Antibody design against a topoisomerase-type zinc finger

A tyrosine, followed by a proline in a loop between two cysteines, is the landmark of this site; nearby lie several basic side chains and a tryptophan. The target is a DNA topoisomerase type IA zinc finger domain-containing protein from an unclassified Chloroflexota bacterium, possibly just one domain of it. All structures and outcomes here were computed rather than measured, and real binding may differ.

Target: MLCPKDGGELVERKTRKGRTFYACSNYPTCDFTSWRKPLPNPCPACGGLLVYGAKQTAQCIKCETKFPLDELPPRDPEKA

Starting antibody Fv: VH: QVQLVQSGAEVKKPGASVKVSCKASGYTFTSYAISWVRQAPGQGLEWMGVISSGGRTNYAQKLQGRVTMTTDTSTSTAYMELRSLRSDDTAVYYCARDEFKLMDVWGQGTTVTVSS VL: DIQMTQSPSSLSASVGDRVTITCRASEDVGKFLSWYQQKPGKAPKLLIYAADILQTGVPSRFSGSGSGTDFTLTISSLQPEDFATYYCQQGGGSPTFGQGTKLEIK

Folding the sequences together gives this model.
Amino acid sequence: MLCPKDGGELVERKTRKGRTFYACSNYPTCDFTSWRKPLPNPCPACGGLLVYGAKQTAQCIKCETKFPLDELPPRDPEKA
Amino acid sequence: QVQLVQSGAEVKKPGASVKVSCKASGYTFTSYAISWVRQAPGQGLEWMGVISSGGRTNYAQKLQGRVTMTTDTSTSTAYMELRSLRSDDTAVYYCARDEFKLMDVWGQGTTVTVSS
Amino acid sequence: DIQMTQSPSSLSASVGDRVTITCRASEDVGKFLSWYQQKPGKAPKLLIYAADILQTGVPSRFSGSGSGTDFTLTISSLQPEDFATYYCQQGGGSPTFGQGTKLEIK
């Protein structure tokens, strides 16, 4: 998963109580973080990072446009 | 016991520089970053920047060009240098252990006074 | 930078009162929100991180809630040692703090 800020790697991290968040592997130089899980699909409207939103949606963090998950193409390389 | 101990108070004139140290103990220094936060008299907290133990940095935009942060892993010490001091740089300067922007342990603070 | 606005700026309360302090972010910060307590002449002390997780050693009368842009710190039964200034801090972008809430004895 690519970091939208610097093109580095987004990695899953956990708080001390086990709650998941996502951060750029280049912290602190890149301080991008996301509480919501990223999708591999680029935003269809602007190419920005999509994250999981409310029930069965994704939202672009750049343009803020929301999409139903079932309207996005599958990104799993299986499989594609 | 996790502890950050800072260097003592400084009095400076405008145009000078100050370098504050922050010595860490009680944890693996290389596993955390160090943030620097300042507080002008009677004012709130202002984040200045962060440094990894390996020396990578991210500075607050307001301070770009005037601040340099460094580390010495052999002594578990972080440093913050602020150059071209002005009277509005008068503040207490804190270091804090930083885990992805969470500042869970703080040093005791270093008072820097800039007066003409 | 994401601006953090605390309300109220100051508050007078009595021992035993329930106290609520709010913090609003100018942009969605998810759960990247922490609360600090600072007493005069002392460094800030972390109380709550990830919006609602209590830091180890912090009394259970402190609680946090919220997500996105609106956050609340609650003290369920105020104690004499709770008179201090409280700051929120967001970690959704470059760290910024609220302007502080001074909690004074009534």

H: and L: mark the antibody's heavy and light chains, and unprefixed residues belong to the target. Numbering is sequential along each chain. Each mutant was built on, and compared with, the working design, meaning the best so far.

1. H:Tyr32→Arg altered a CDR-H1 residue that had no steady hold on the target. Predicted binding was essentially unchanged. Arginine found no lasting partner either, and the substitution was dropped.

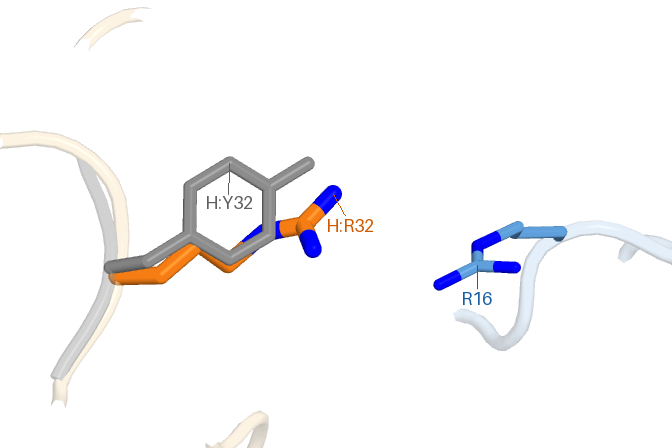
H:Tyr32→Arg near Arg16, with the old side chain in gray, the new one in orange and target residues in blue. These views use one predicted model apiece and draw its polar contacts as dashes; the text follows the consensus of the predictions, so the two can differ.

2. H:Asp98→Asn replaced a CDR-H3 carboxylate that hydrogen-bonded to Tyr27. The result was a predicted loss, and the complex could not be placed reliably. Asparagine is similar in size but neutral and a poorer acceptor, so the charge may have mattered. Aspartate stayed.

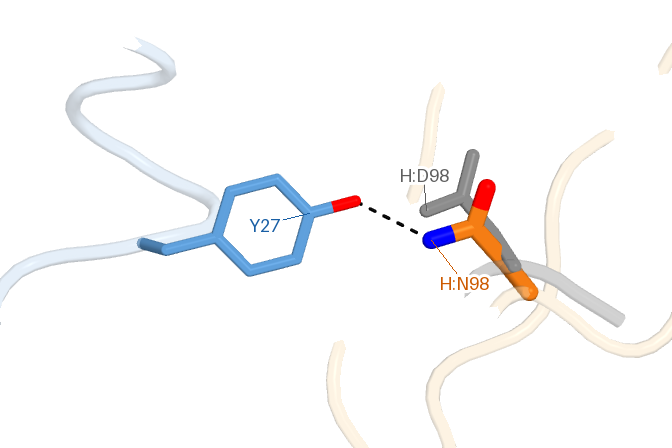
H:Asp98→Asn beside Tyr27.

3. H:Phe100→Pro removed a CDR-H3 ring that lay against Arg13, Phe21, Ala23 and Tyr27. This mutant was expected to be a much weaker binder and was discarded. No dependable arrangement emerged. Proline probably could not cover that surface, and may also have distorted the loop.

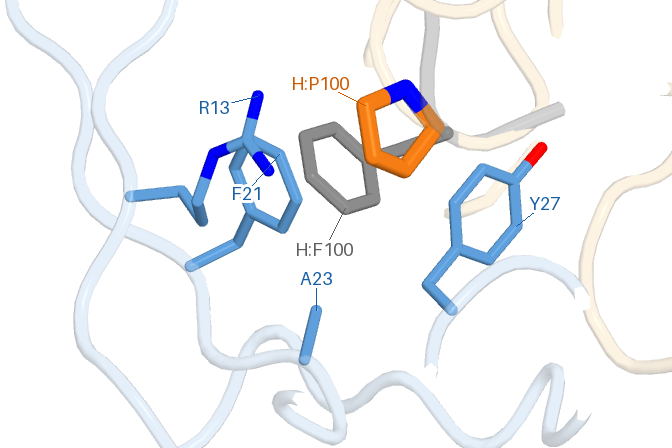
H:Phe100→Pro with Arg13, Phe21, Ala23 and Tyr27.

4. L:Ile53→Glu changed a CDR-L2 residue resting on Lys17 and Arg19. A predicted gain made this the working design. Glutamate kept that packing and added a salt bridge to Arg19 and a hydrogen bond to Thr15. Elsewhere, H:Arg56 bonded to the Tyr27 backbone and L:Tyr49 met Arg16. Glutamate likely suited this basic patch because its methylenes could pack while its tip paired with the charge.

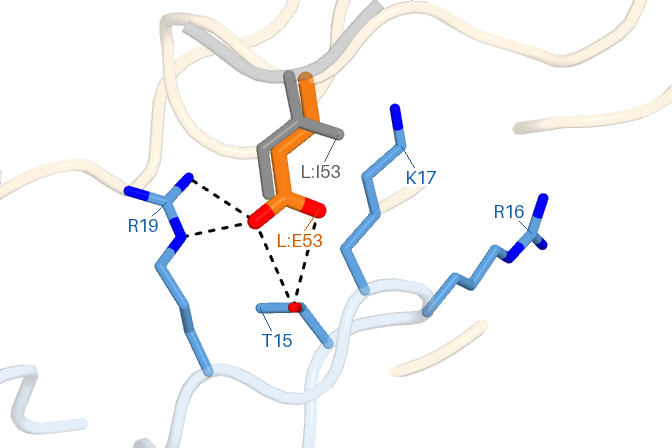
L:Ile53→Glu among Thr15, Arg16, Lys17 and Arg19.

5. L:Tyr49→Val shortened the framework residue now leaning on Arg16. The prediction hardly moved, and tyrosine was retained. Valine made no steady contact and H:Asp104 stopped packing on Arg16, while L:Glu53 settled against Thr15. Packing on Arg16 appeared dispensable.

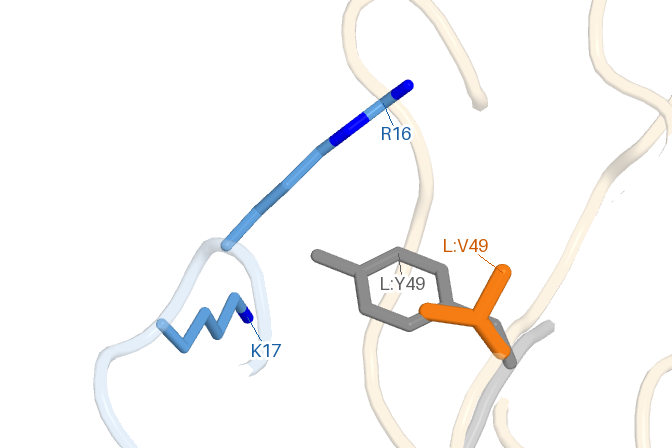
L:Tyr49→Val near Arg16 and Lys17.

6. L:Lys31→Phe replaced a CDR-L1 lysine that touched Trp35 and sat close to the like-charged Arg19. There was no clear predicted gain or loss, so lysine remained. The ring spread over Thr15, Arg19, Phe21 and Trp35. L:Asp28 reached Trp35 and L:Glu53 bonded to the Lys17 backbone, but H:Arg56 lost its bond to Tyr27. These shifts may have offset one another.

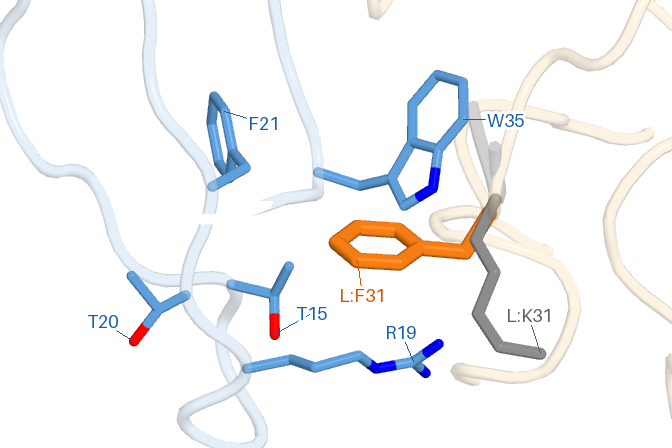
L:Lys31→Phe with Thr15, Arg19, Thr20, Phe21 and Trp35.

7. L:Asp52→Ser took away a CDR-L2 salt bridge to Arg19. The mutant was expected to be a weaker binder and was set aside. Serine still hydrogen-bonded to Arg19, and the L:Leu54 backbone bonded to Lys17, while L:Tyr49 left Arg16. A neutral hydroxyl was apparently a poor substitute for an opposite charge here.

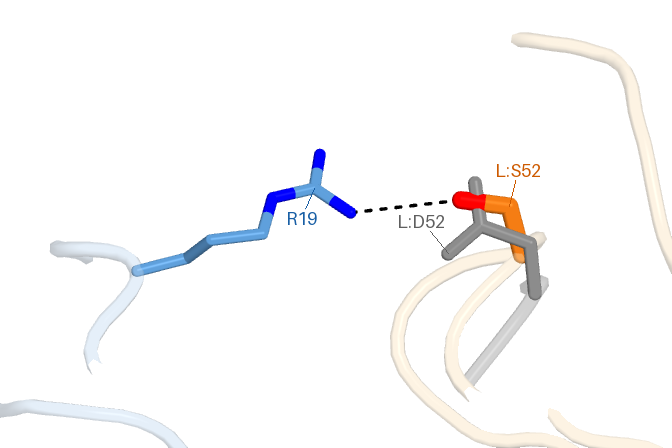
L:Asp52→Ser facing Arg19.

8. H:Phe100→Ser + L:Glu53→Ile removed both the ring against Arg13, Phe21, Ala23 and Tyr27 and the acid engaging Thr15, Lys17 and Arg19. A large predicted loss followed, and neither was kept. The binding geometry became uncertain. Isoleucine had already fared worse than glutamate, and serine plausibly left the ring's surface uncovered, but their shares could not be separated.

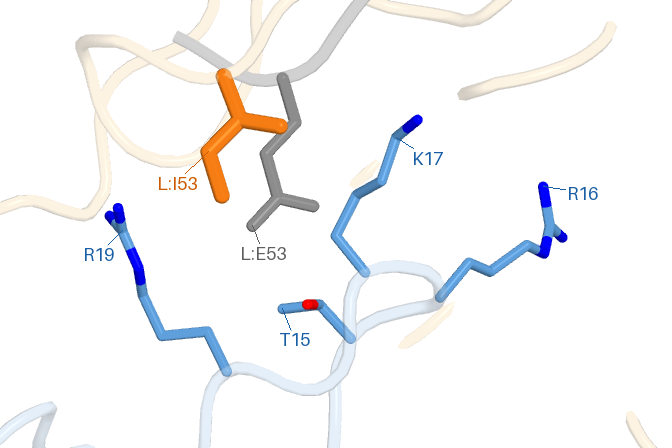
L:Glu53→Ile with Thr15, Arg16, Lys17 and Arg19.

9. H:Met103→Phe changed a CDR-H3 residue with no regular target contact. Expected binding stayed level. Phenylalanine did not engage the target either, although H:Asp98 now packed against Tyr27. Methionine was left in place.

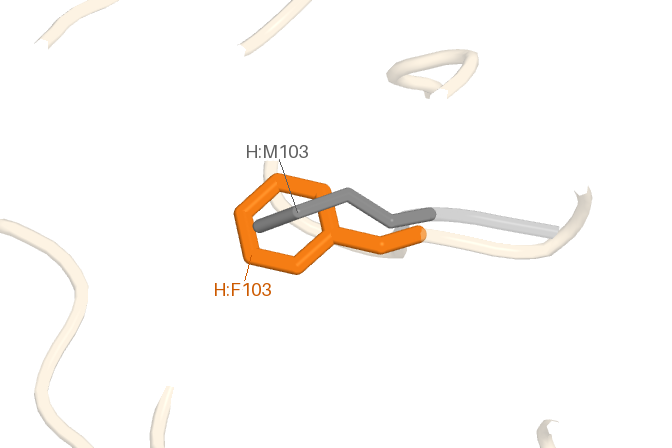
H:Met103→Phe, with no target residue close enough to be drawn.

10. H:Lys101→Trp + L:Val29→Ile paired substitutions in CDR-H3 and CDR-L1. The lysine had packed on Tyr27 and Asp31, bonding through its backbone to the former and to the backbone of the latter; the valine had no steady contact. The pair gave a predicted gain and entered the working design. Tryptophan gave up those bonds but covered Tyr27, Pro28 and Asp31, while isoleucine stayed off the target. H:Ala33 and the H:Asp98 backbone engaged Tyr27, and the H:Thr57 backbone bonded to Thr29. A broad indole against tyrosine and proline rings was a plausible cause, though neither substitution was tested alone.

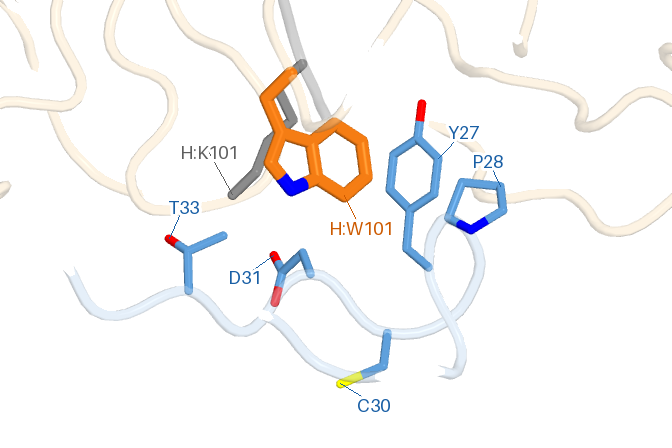
H:Lys101→Trp with Tyr27, Pro28, Cys30, Asp31 and Thr33.

11. H:Asp104→Ser + L:Gly93→Ala altered a CDR-H3 acid that packed and formed a salt bridge with Arg16, and a CDR-L3 glycine that grazed Asp31 and Thr33. The predicted effect was neutral, and both were dropped. Serine hydrogen-bonded to Arg16, alanine only brushed Lys5, Asp31 and Thr33, and H:Trp101 bonded to the Asp31 backbone. Unless these effects cancelled, Arg16 needed an acid at this position less than Arg19 had at L:Asp52.

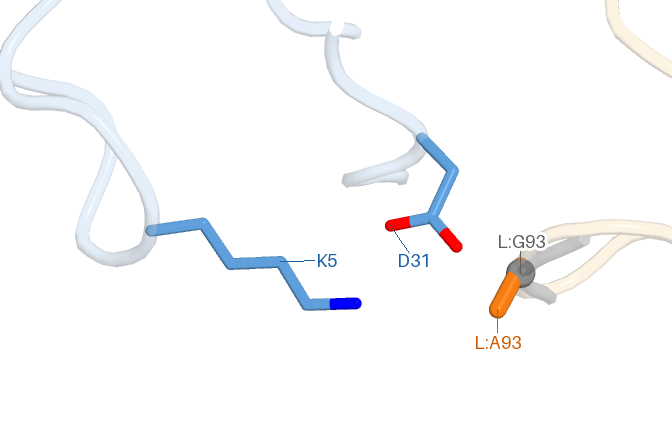
L:Gly93→Ala near Lys5 and Asp31.

12. L:Glu53→Arg reversed the charge of the residue that bonded to Thr15, packed on Lys17 and paired with Arg19. The predicted loss was large, so glutamate stayed. Arginine merely skimmed Lys17, Gly18 and Arg19. L:Tyr49 gained Lys17, but H:Asp98 lost its backbone bond to Tyr27 and H:Asp104 its packing on Arg16. The order at this position, acidic over neutral over basic, pointed to electrostatics.

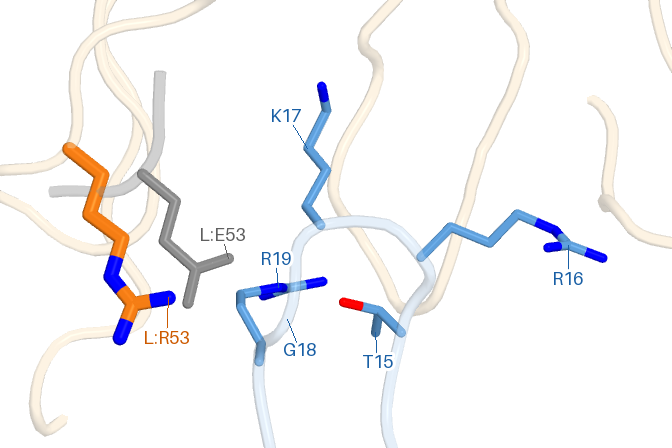
L:Glu53→Arg among Thr15, Arg16, Lys17, Gly18 and Arg19.

13. H:Phe100→Tyr added a hydroxyl to the ring lying on Arg13, Phe21, Ala23 and Tyr27, at a position whose backbone also bonded to Tyr27. This mutant was expected to be a stronger binder and became the working design. Tyrosine preserved the packing that proline and serine presumably could not supply. Its contacts matched phenylalanine's, leaving the gain unexplained.

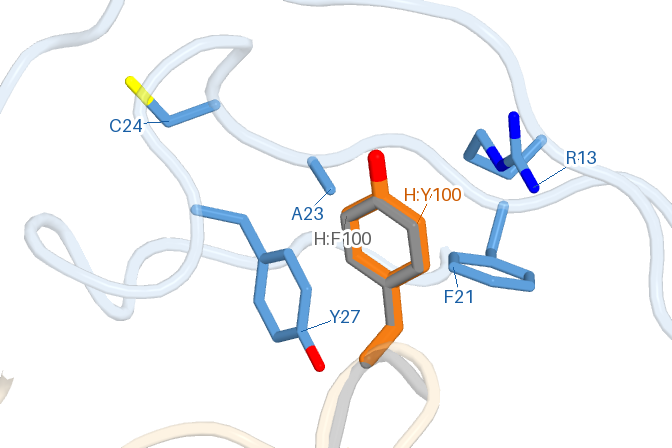
H:Phe100→Tyr with Arg13, Phe21, Ala23, Cys24 and Tyr27.

14. L:Lys31→Phe was tried in this newer background, where the lysine still touched Trp35 near Arg19. Predicted binding held steady, and the substitution was not adopted. The ring packed on Thr15, Arg19 and Trp35, while L:Glu53 traded its packing on Arg19 for a bond to the Lys17 backbone. Once again, wider contact and removal of a like charge brought no net benefit.

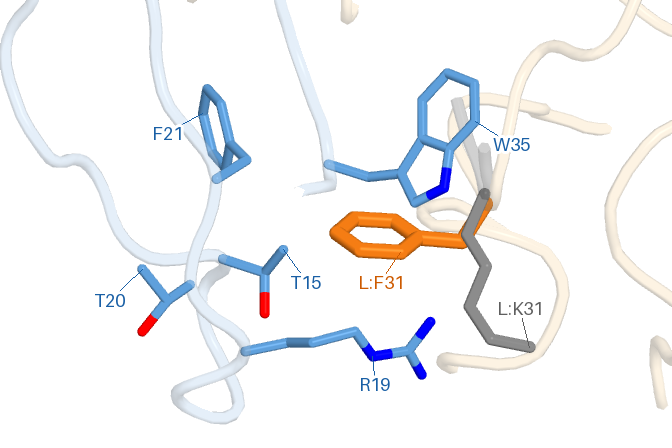
L:Lys31→Phe beside Thr15, Arg19, Thr20, Phe21 and Trp35.

15. H:Thr57→Phe + H:Trp101→Lys changed a CDR-H2 residue whose backbone bonded to Thr29, and the indole covering Tyr27, Pro28 and Asp31. The combination produced a predicted loss and was rejected. Phenylalanine only grazed Pro28 and Thr29. Lysine recovered its earlier contacts and bonded to Thr33, and L:Ala50 packed on Trp35, but H:Ala33 and the backbones of H:Asp98 and H:Tyr100 let go of Tyr27. This fitted a role for tryptophan in seating the target loop, although phenylalanine may have shared the blame.

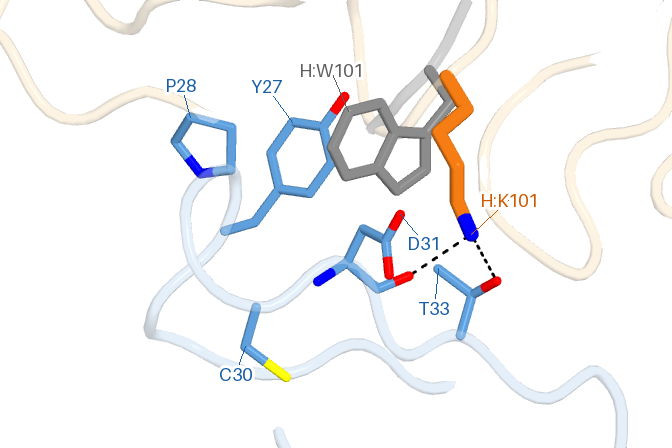
H:Trp101→Lys with Tyr27, Pro28, Cys30, Asp31 and Thr33.

The best design overall was mutant 13, carrying H:Phe100→Tyr + H:Lys101→Trp + L:Val29→Ile + L:Ile53→Glu. It represented a large predicted gain over the start, with moderate confidence in the modelled interface.

Final design: VH: QVQLVQSGAEVKKPGASVKVSCKASGYTFTSYAISWVRQAPGQGLEWMGVISSGGRTNYAQKLQGRVTMTTDTSTSTAYMELRSLRSDDTAVYYCARDEYWLMDVWGQGTTVTVSS VL: DIQMTQSPSSLSASVGDRVTITCRASEDIGKFLSWYQQKPGKAPKLLIYAADELQTGVPSRFSGSGSGTDFTLTISSLQPEDFATYYCQQGGGSPTFGQGTKLEIK

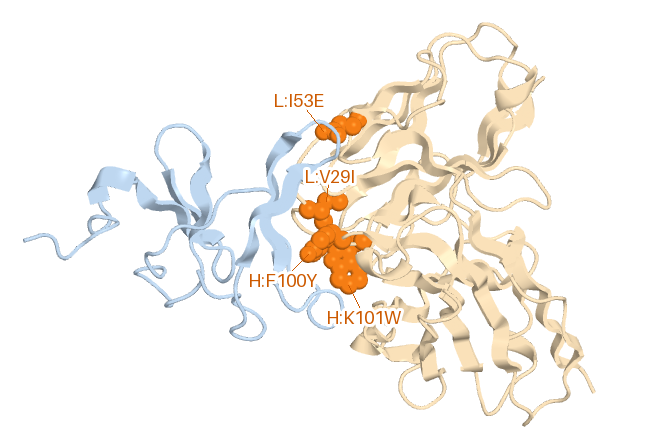
The final complex, with the target in pale blue, the binder in pale orange and side chains that differ from the start as orange spheres.

The predictions favored aromatic cover around Tyr27 and negative charge around Arg19. On the heavy chain, that meant H:Tyr100 against Arg13, Phe21, Ala23 and Tyr27, H:Asp98 bonding to Tyr27, and probably H:Trp101 over Tyr27 and Pro28. On the light chain, it meant L:Asp52 and L:Glu53 both pairing with Arg19. L:Phe32 on Phe21 and Trp35, and the CDR-L3 bonds to Asp31 and Thr33, also belonged to the modelled interface, though their importance went untested. The positions of L:Lys31 and L:Tyr49, and apparently H:Asp104, were more forgiving. The predictions argued against neutralizing H:Asp98 or L:Asp52, and most strongly against losing the aromatic ring of H:Tyr100 or putting a positive charge in place of L:Glu53.